The binder covered a largely helical surface of the anti-RssB factor, where exposed leucine, valine and phenylalanine side chains lay among glutamates and glutamines. It was a minibinder of 85 residues in three helices, the first two of which made most of the contacts. All structures and binding effects described here came from computational prediction, and none was measured.

Target sequence: MALSKEEEIQRLVLLGVISQLEEAERDEIYALKDKFLEIFKTATKPELAFAALGLVSAEVQKGD

Starting binder sequence: PPSPEERERRRSALALAILNVVSLAALRYMRELKASGAPDESVVLVFRSNMEVGKALEKIAPEAAEQIREITREYRARGLAIIRS

A model of the two together, with the target as the first chain:
Amino acid sequence: MALSKEEEIQRLVLLGVISQLEEAERDEIYALKDKFLEIFKTATKPELAFAALGLVSAEVQKGD
Amino acid sequence: PPSPEERERRRSALALAILNVVSLAALRYMRELKASGAPDESVVLVFRSNMEVGKALEKIAPEAAEQIREITREYRARGLAIIRS
Repeated sequence: MALSKEEEIQRLVLLGVISQLEEAERDEIYALKDKFLEIFKTATKPELAFAALGLVSAEVQKGD
Repeated sequence: PPSPEERERRRSALALAILNVVSLAALRYMRELKASGAPDESVVLVFRSNMEVGKALEKIAPEAAEQIREITREYRARGLAIIRS
């Protein structure tokens, strides 16, 4: 699937920022990515997976 | 090992990079849903969910909050345009 120029630039910026992190942090991000991909793959509709991320994000906002 | 200041700078850069990527992905998926004839509720669900991601990133990286809000404002405008189209 082809990304737009804007999307590819932002993808590369993210990869560049990740590359500057400590090895343990990079390893954790990629392990978490695999878990997120499984969530999106197994959701009956992708928008439900987005909704779950929204709920998690709202909980992060409420943290002590 | 990086200094506390460098760690903060990296956290800010990461939060901004994350928000830009996920916001563009949300906009792309909203457009795809709209084009496929999905109910407006599905498009709005994606839109509102990504707004929450931006707010969480403001809490995680408060030093980048102003820049995060700028990205969020642009995302909101673009998302509303898709909803109305």

Helix 1 of the binder followed the target's N-terminal helix, placing A13 and L14 against target V17, A17 and V21 against target L14, and L24 against target E6, E7 and Q10. Helix 2 covered a second stretch, from target E47 to Q61. Binder R28 and R78 formed salt bridges with target E7 and E6, respectively. Each round made substitutions in the best design so far, the incumbent, and was judged against it.

In the first round, V53R in helix 2 left predicted binding essentially unchanged. The valine had only grazed target S57, and the longer arginine made similarly glancing contacts with target F50, L53 and S57. Binder S49 gained a hydrogen bond to the backbone of target G54, without evident benefit, and the starting design remained the incumbent.

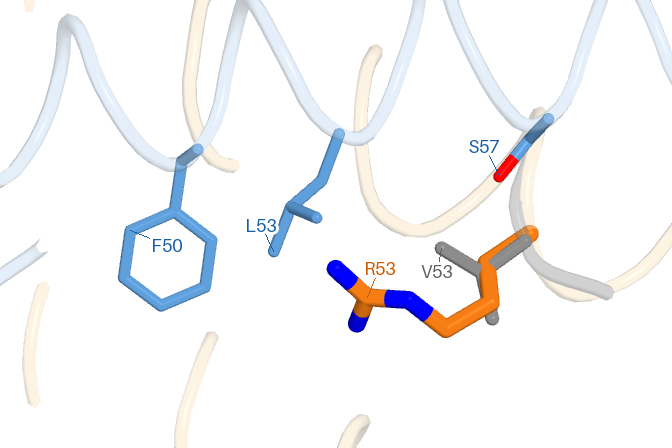
V53R near target F50, L53 and S57, with the old side chain in gray, the new one in orange and target residues in blue. Dashes in these pictures mark polar contacts in a single prediction; a bond that most other predictions lack is treated as absent in the text.

The second round combined L14F, A17E and E52D, and the modelled interface deteriorated severely. In the incumbent, binder L14 and A17 rested on target V17 and L14, while binder E52 lay against target G54 and hydrogen-bonded to Q61. The variant could not be placed reliably on the target. A carboxylate facing a leucine was a plausible liability, but so were the bulkier ring and the shorter reach of aspartate.

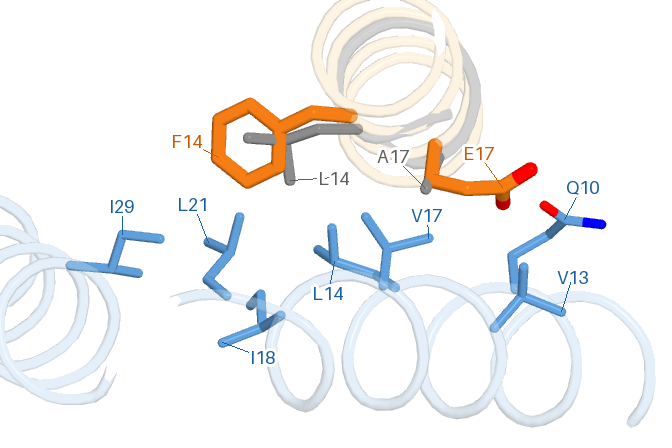
L14F and A17E with target Q10, V13, L14, V17, I18, L21 and I29.

With L14Y, L33M and V53I, the third round gave a design that was inferior by the score. Tyrosine still met target V17, methionine still met target E47, and isoleucine only brushed target L53 and S57. Such similar contacts did not explain the loss or assign it to any one substitution.

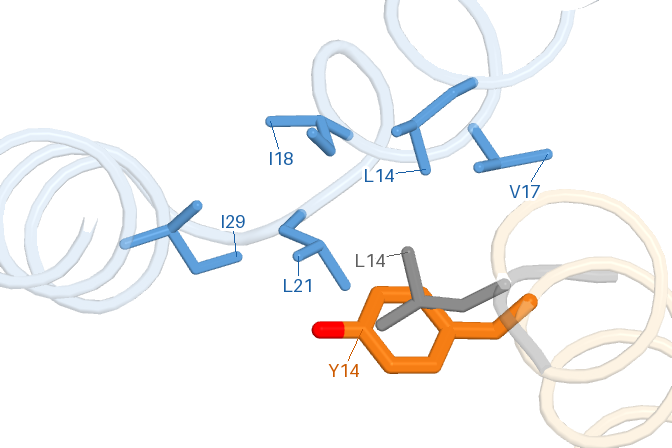
L14Y with target L14, V17, I18, L21 and I29.

The fourth round, I18T in helix 1, produced a large predicted gain. Both isoleucine and threonine made only marginal contact with target L14, so the direct contacts offered little explanation. Farther along the helix, however, binder R10 now rested against target L21. The smaller side chain may have let helix 1 settle differently on the target. This variant became the incumbent, and T18 was carried forward.

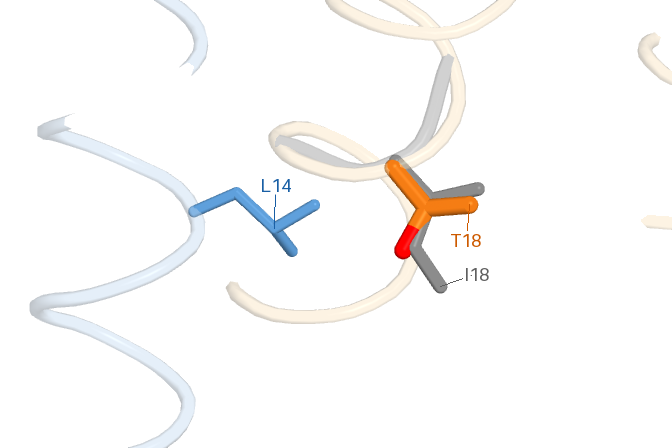
I18T beside target L14.

N20R, in the fifth round, made no appreciable difference to the score. Arginine lay against target Q10 as asparagine had, and its charge found no salt-bridge partner on the target. The incumbent kept N20.

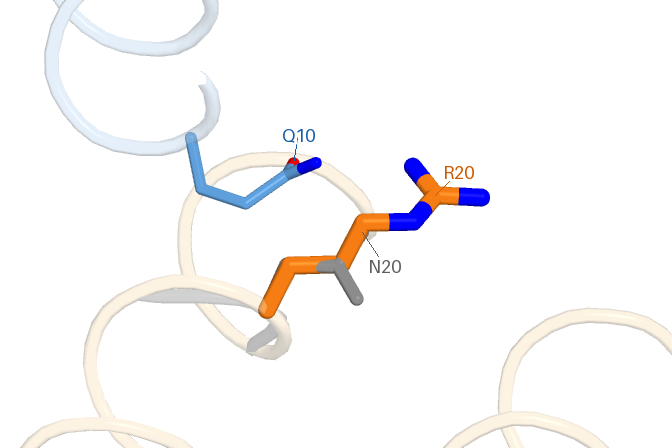
N20R beside target Q10.

The sixth round joined L14F, L24D and V53H, and predicted binding was greatly reduced. No dependable model of the complex emerged, leaving only the old contacts to interpret. Binder L24 had lain against target E6, E7 and Q10, where an aspartate would be expected to supply less nonpolar surface and repel the glutamates. The rings introduced at binder positions 14 and 53 could also have contributed.

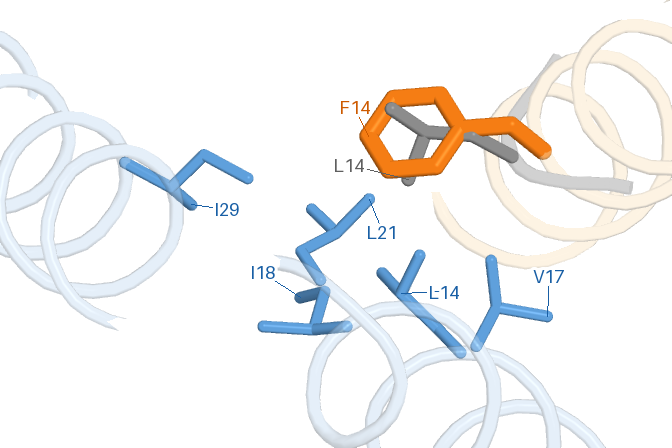
L14F with target L14, V17, I18, L21 and I29.

In the seventh round, N20R, Y29L and D40R together improved the modelled interface. Binder Y29 had touched target P46, E47 and F50 and hydrogen-bonded to E47; leucine kept only the nonpolar partners, P46 and F50. Binder A26 gained contact with target F50, while binder S49 lost its hydrogen bond to that residue's backbone. R20 stayed against target Q10, and position 40 had no lasting target contact before or after.

Since N20R alone had been neutral, repacking around target F50 was a reasonable explanation, although Y29L was not isolated and the added positive charge might have suited this acidic target. All three substitutions passed into the new incumbent.

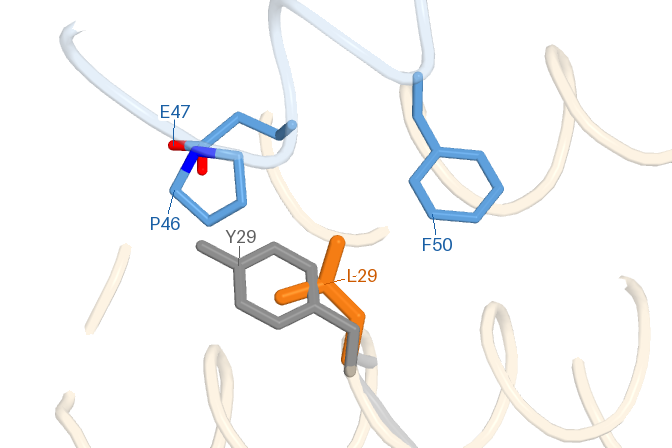
Y29L with target P46, E47 and F50.

The eighth round made R76E in helix 3, and the result was about level with the incumbent. Neither side chain engaged the target steadily, which probably explained why reversing the charge mattered so little. The substitution was not kept.

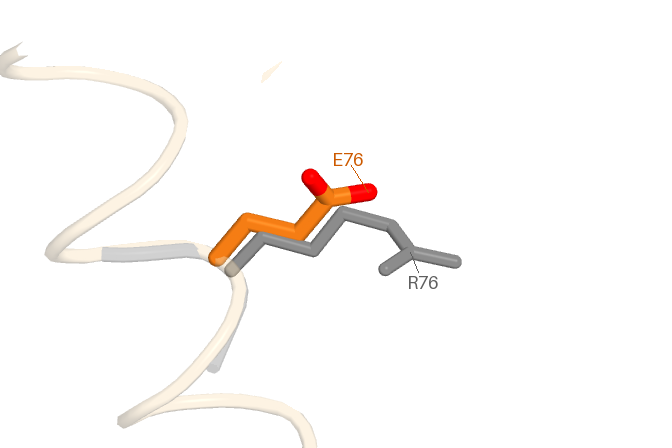
R76E, with no target residue near enough to be drawn.

A17V, in the ninth round, brought a predicted loss. Alanine had contacted target L14, whereas valine reached target V13, L14 and V17, and binder V53 gained contact with target L53. Touching more residues thus did not amount to a better fit. The helices may have approached too closely here to accommodate a branched side chain, and valine also favors helical structure less than alanine does.

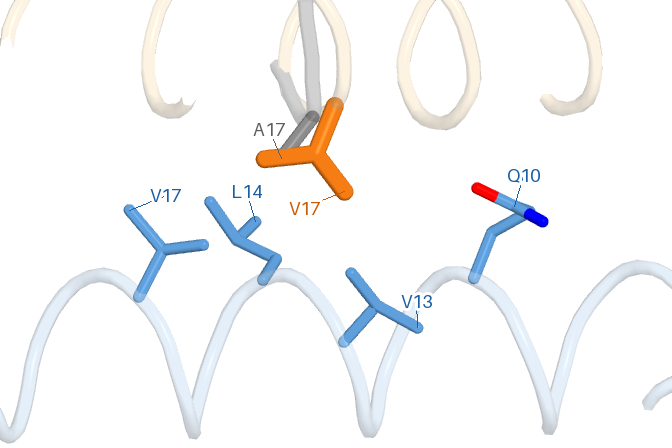
A17V with target Q10, V13, L14 and V17.

The tenth round placed A56Y in helix 2, and predicted binding was reduced. Tyrosine retained alanine's contacts with target S57 and V60, and binder V22 picked up target F50, but binder K55 and I60 lost their contacts with target Q61 and V60, respectively. The large ring appeared to prop this end of the helix away from the target.

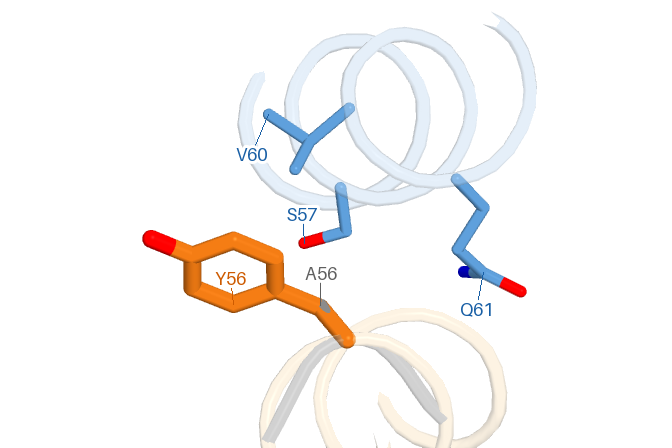
A56Y with target S57, V60 and Q61.

After R31L in the eleventh round, predicted binding was about the same. The arginine in helix 1 had formed a salt bridge with target E7, and leucine made no persistent contact in its place. That bridge seemed dispensable, perhaps because binder R28 also paired with the same glutamate. The incumbent stood.

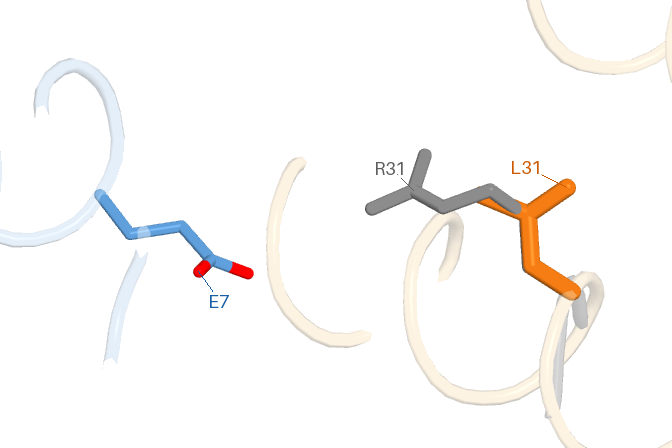
R31L beside target E7.

The twelfth round combined R9E, R20K and I60L for neither a clear predicted gain nor a loss. Position 9 gave up a faint contact with target Q20, lysine replaced arginine against target Q10, and leucine replaced isoleucine against target V60. The two substantial contacts therefore kept their chemical character. None of these substitutions was retained.

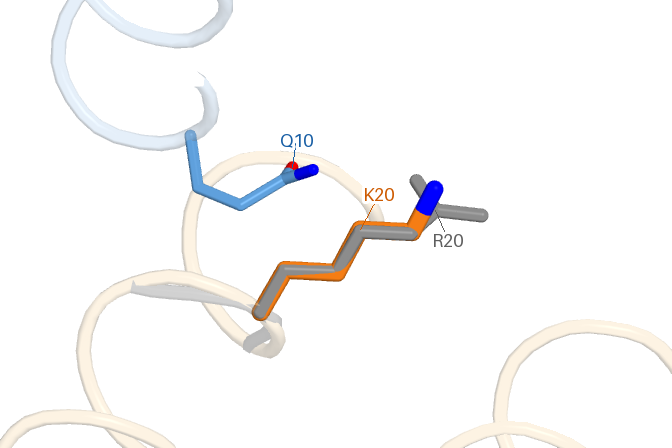
R20K beside target Q10.

A13G, A17I and V46R made the thirteenth round's design far inferior by the score. In the incumbent, binder A13 and A17 had fitted against target V17 and L14, and binder V46 against target E47 and F50; the variant had no trustworthy bound arrangement. Crowding by isoleucine would agree with the A17V result, but glycine could also have loosened helix 1, and arginine might have fitted poorly beside the target's phenylalanine.

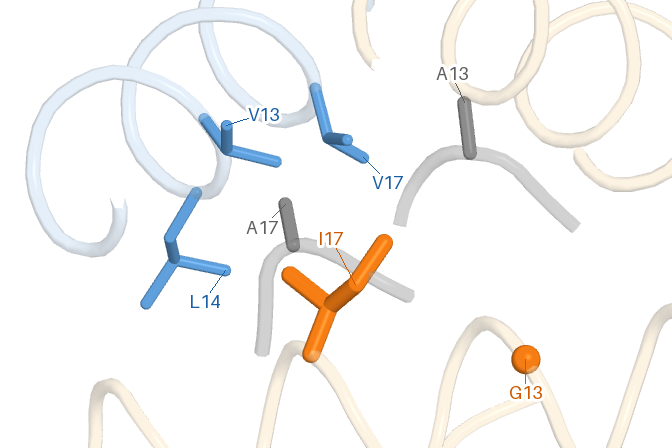
A17I and A13G with target V13, L14 and V17.

The fourteenth round introduced P2N, L24N and A26I, with a large predicted loss. Binder N24 touched only target E7, giving up leucine's contacts with E6 and Q10. Isoleucine at position 26 still met target F50, but binder V46 lost that partner, and binder S42 no longer lay against target E47. New contacts, including a hydrogen bond from binder N2 in the N-terminal loop to target E22, did not compensate. Either thinner packing at position 24 or added bulk at position 26 could have been responsible.

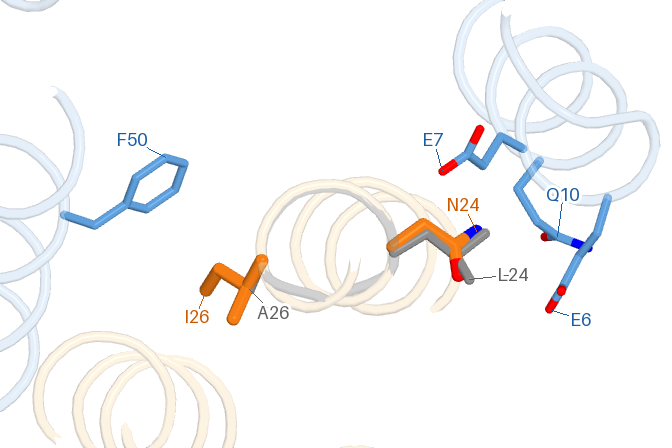
L24N and A26I with target E6, E7, Q10 and F50.

With R20Q, L24K and L33Y in the fifteenth round, the modelled interface deteriorated sharply. All three positions kept their partners, while lysine added a salt bridge to target E6 and tyrosine a hydrogen bond to target E47, so the contacts alone did not account for the result. One possibility was that stripping water from these polar groups cost more than their new interactions returned.

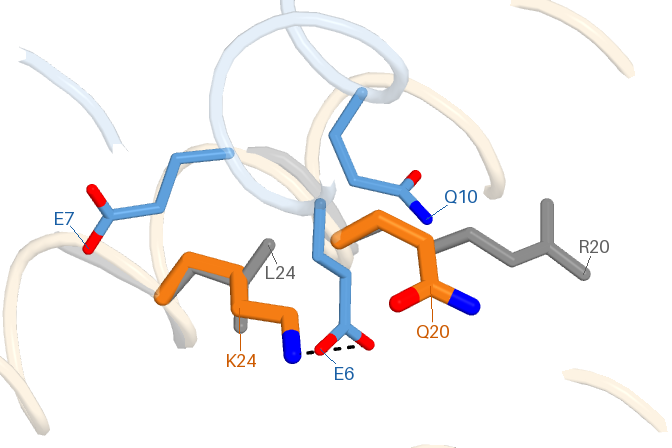
L24K and R20Q with target E6, E7 and Q10.

In the sixteenth round, R10N left the score practically where it had been. Asparagine preserved the contact with target L21 but lost arginine's salt bridge to target E22, while binder V53 gained contact with target L53. As with R31L, removing a peripheral ion pair had little predicted effect, and the incumbent was retained.

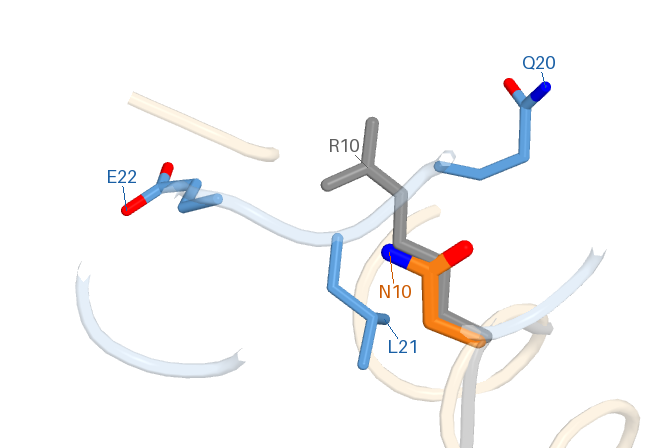
R10N with target Q20, L21 and E22.

The best design overall was that of the seventh round, carrying I18T, N20R, Y29L and D40R. It was far superior to the starting design by the score, and its interface was predicted with confidence.

Final binder sequence: PPSPEERERRRSALALATLRVVSLAALRLMRELKASGAPRESVVLVFRSNMEVGKALEKIAPEAAEQIREITREYRARGLAIIRS

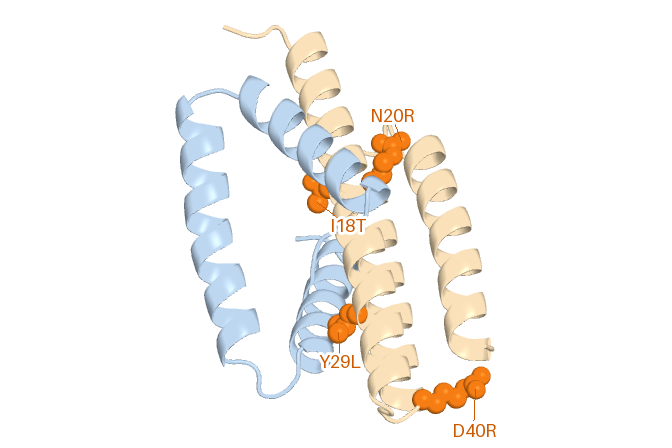
The whole final complex, with the target in pale blue, the binder in pale orange and the side chains changed by I18T, N20R, Y29L and D40R as orange spheres.

For this target, the predictions favored close packing by small and medium-sized nonpolar side chains. Binder A13, L14, A17 and V21 covered target L14 and V17; binder L24 lay across target E6, E7 and Q10; binder A26, L29 and V46 gathered around target F50; and binder A56 and I60 met target V60. Polar contacts from binder R28, S42, E52 and R78 accompanied this packing, though none was tested alone. Threonine at position 18 was the only individually demonstrated predicted gain, while leucine at 29 was favored as part of a combination. Binder positions 10, 20, 31, 53 and 76 tolerated the single substitutions tried.

The predictions argued most directly against enlarging the binder's alanines at 17 and 56. Less certainly, because other substitutions came with them, they disfavored aromatic rings at binder position 14 and polar or charged replacements for L24. Even beside the target's glutamates, they favored keeping a well-fitted leucine over adding a salt bridge.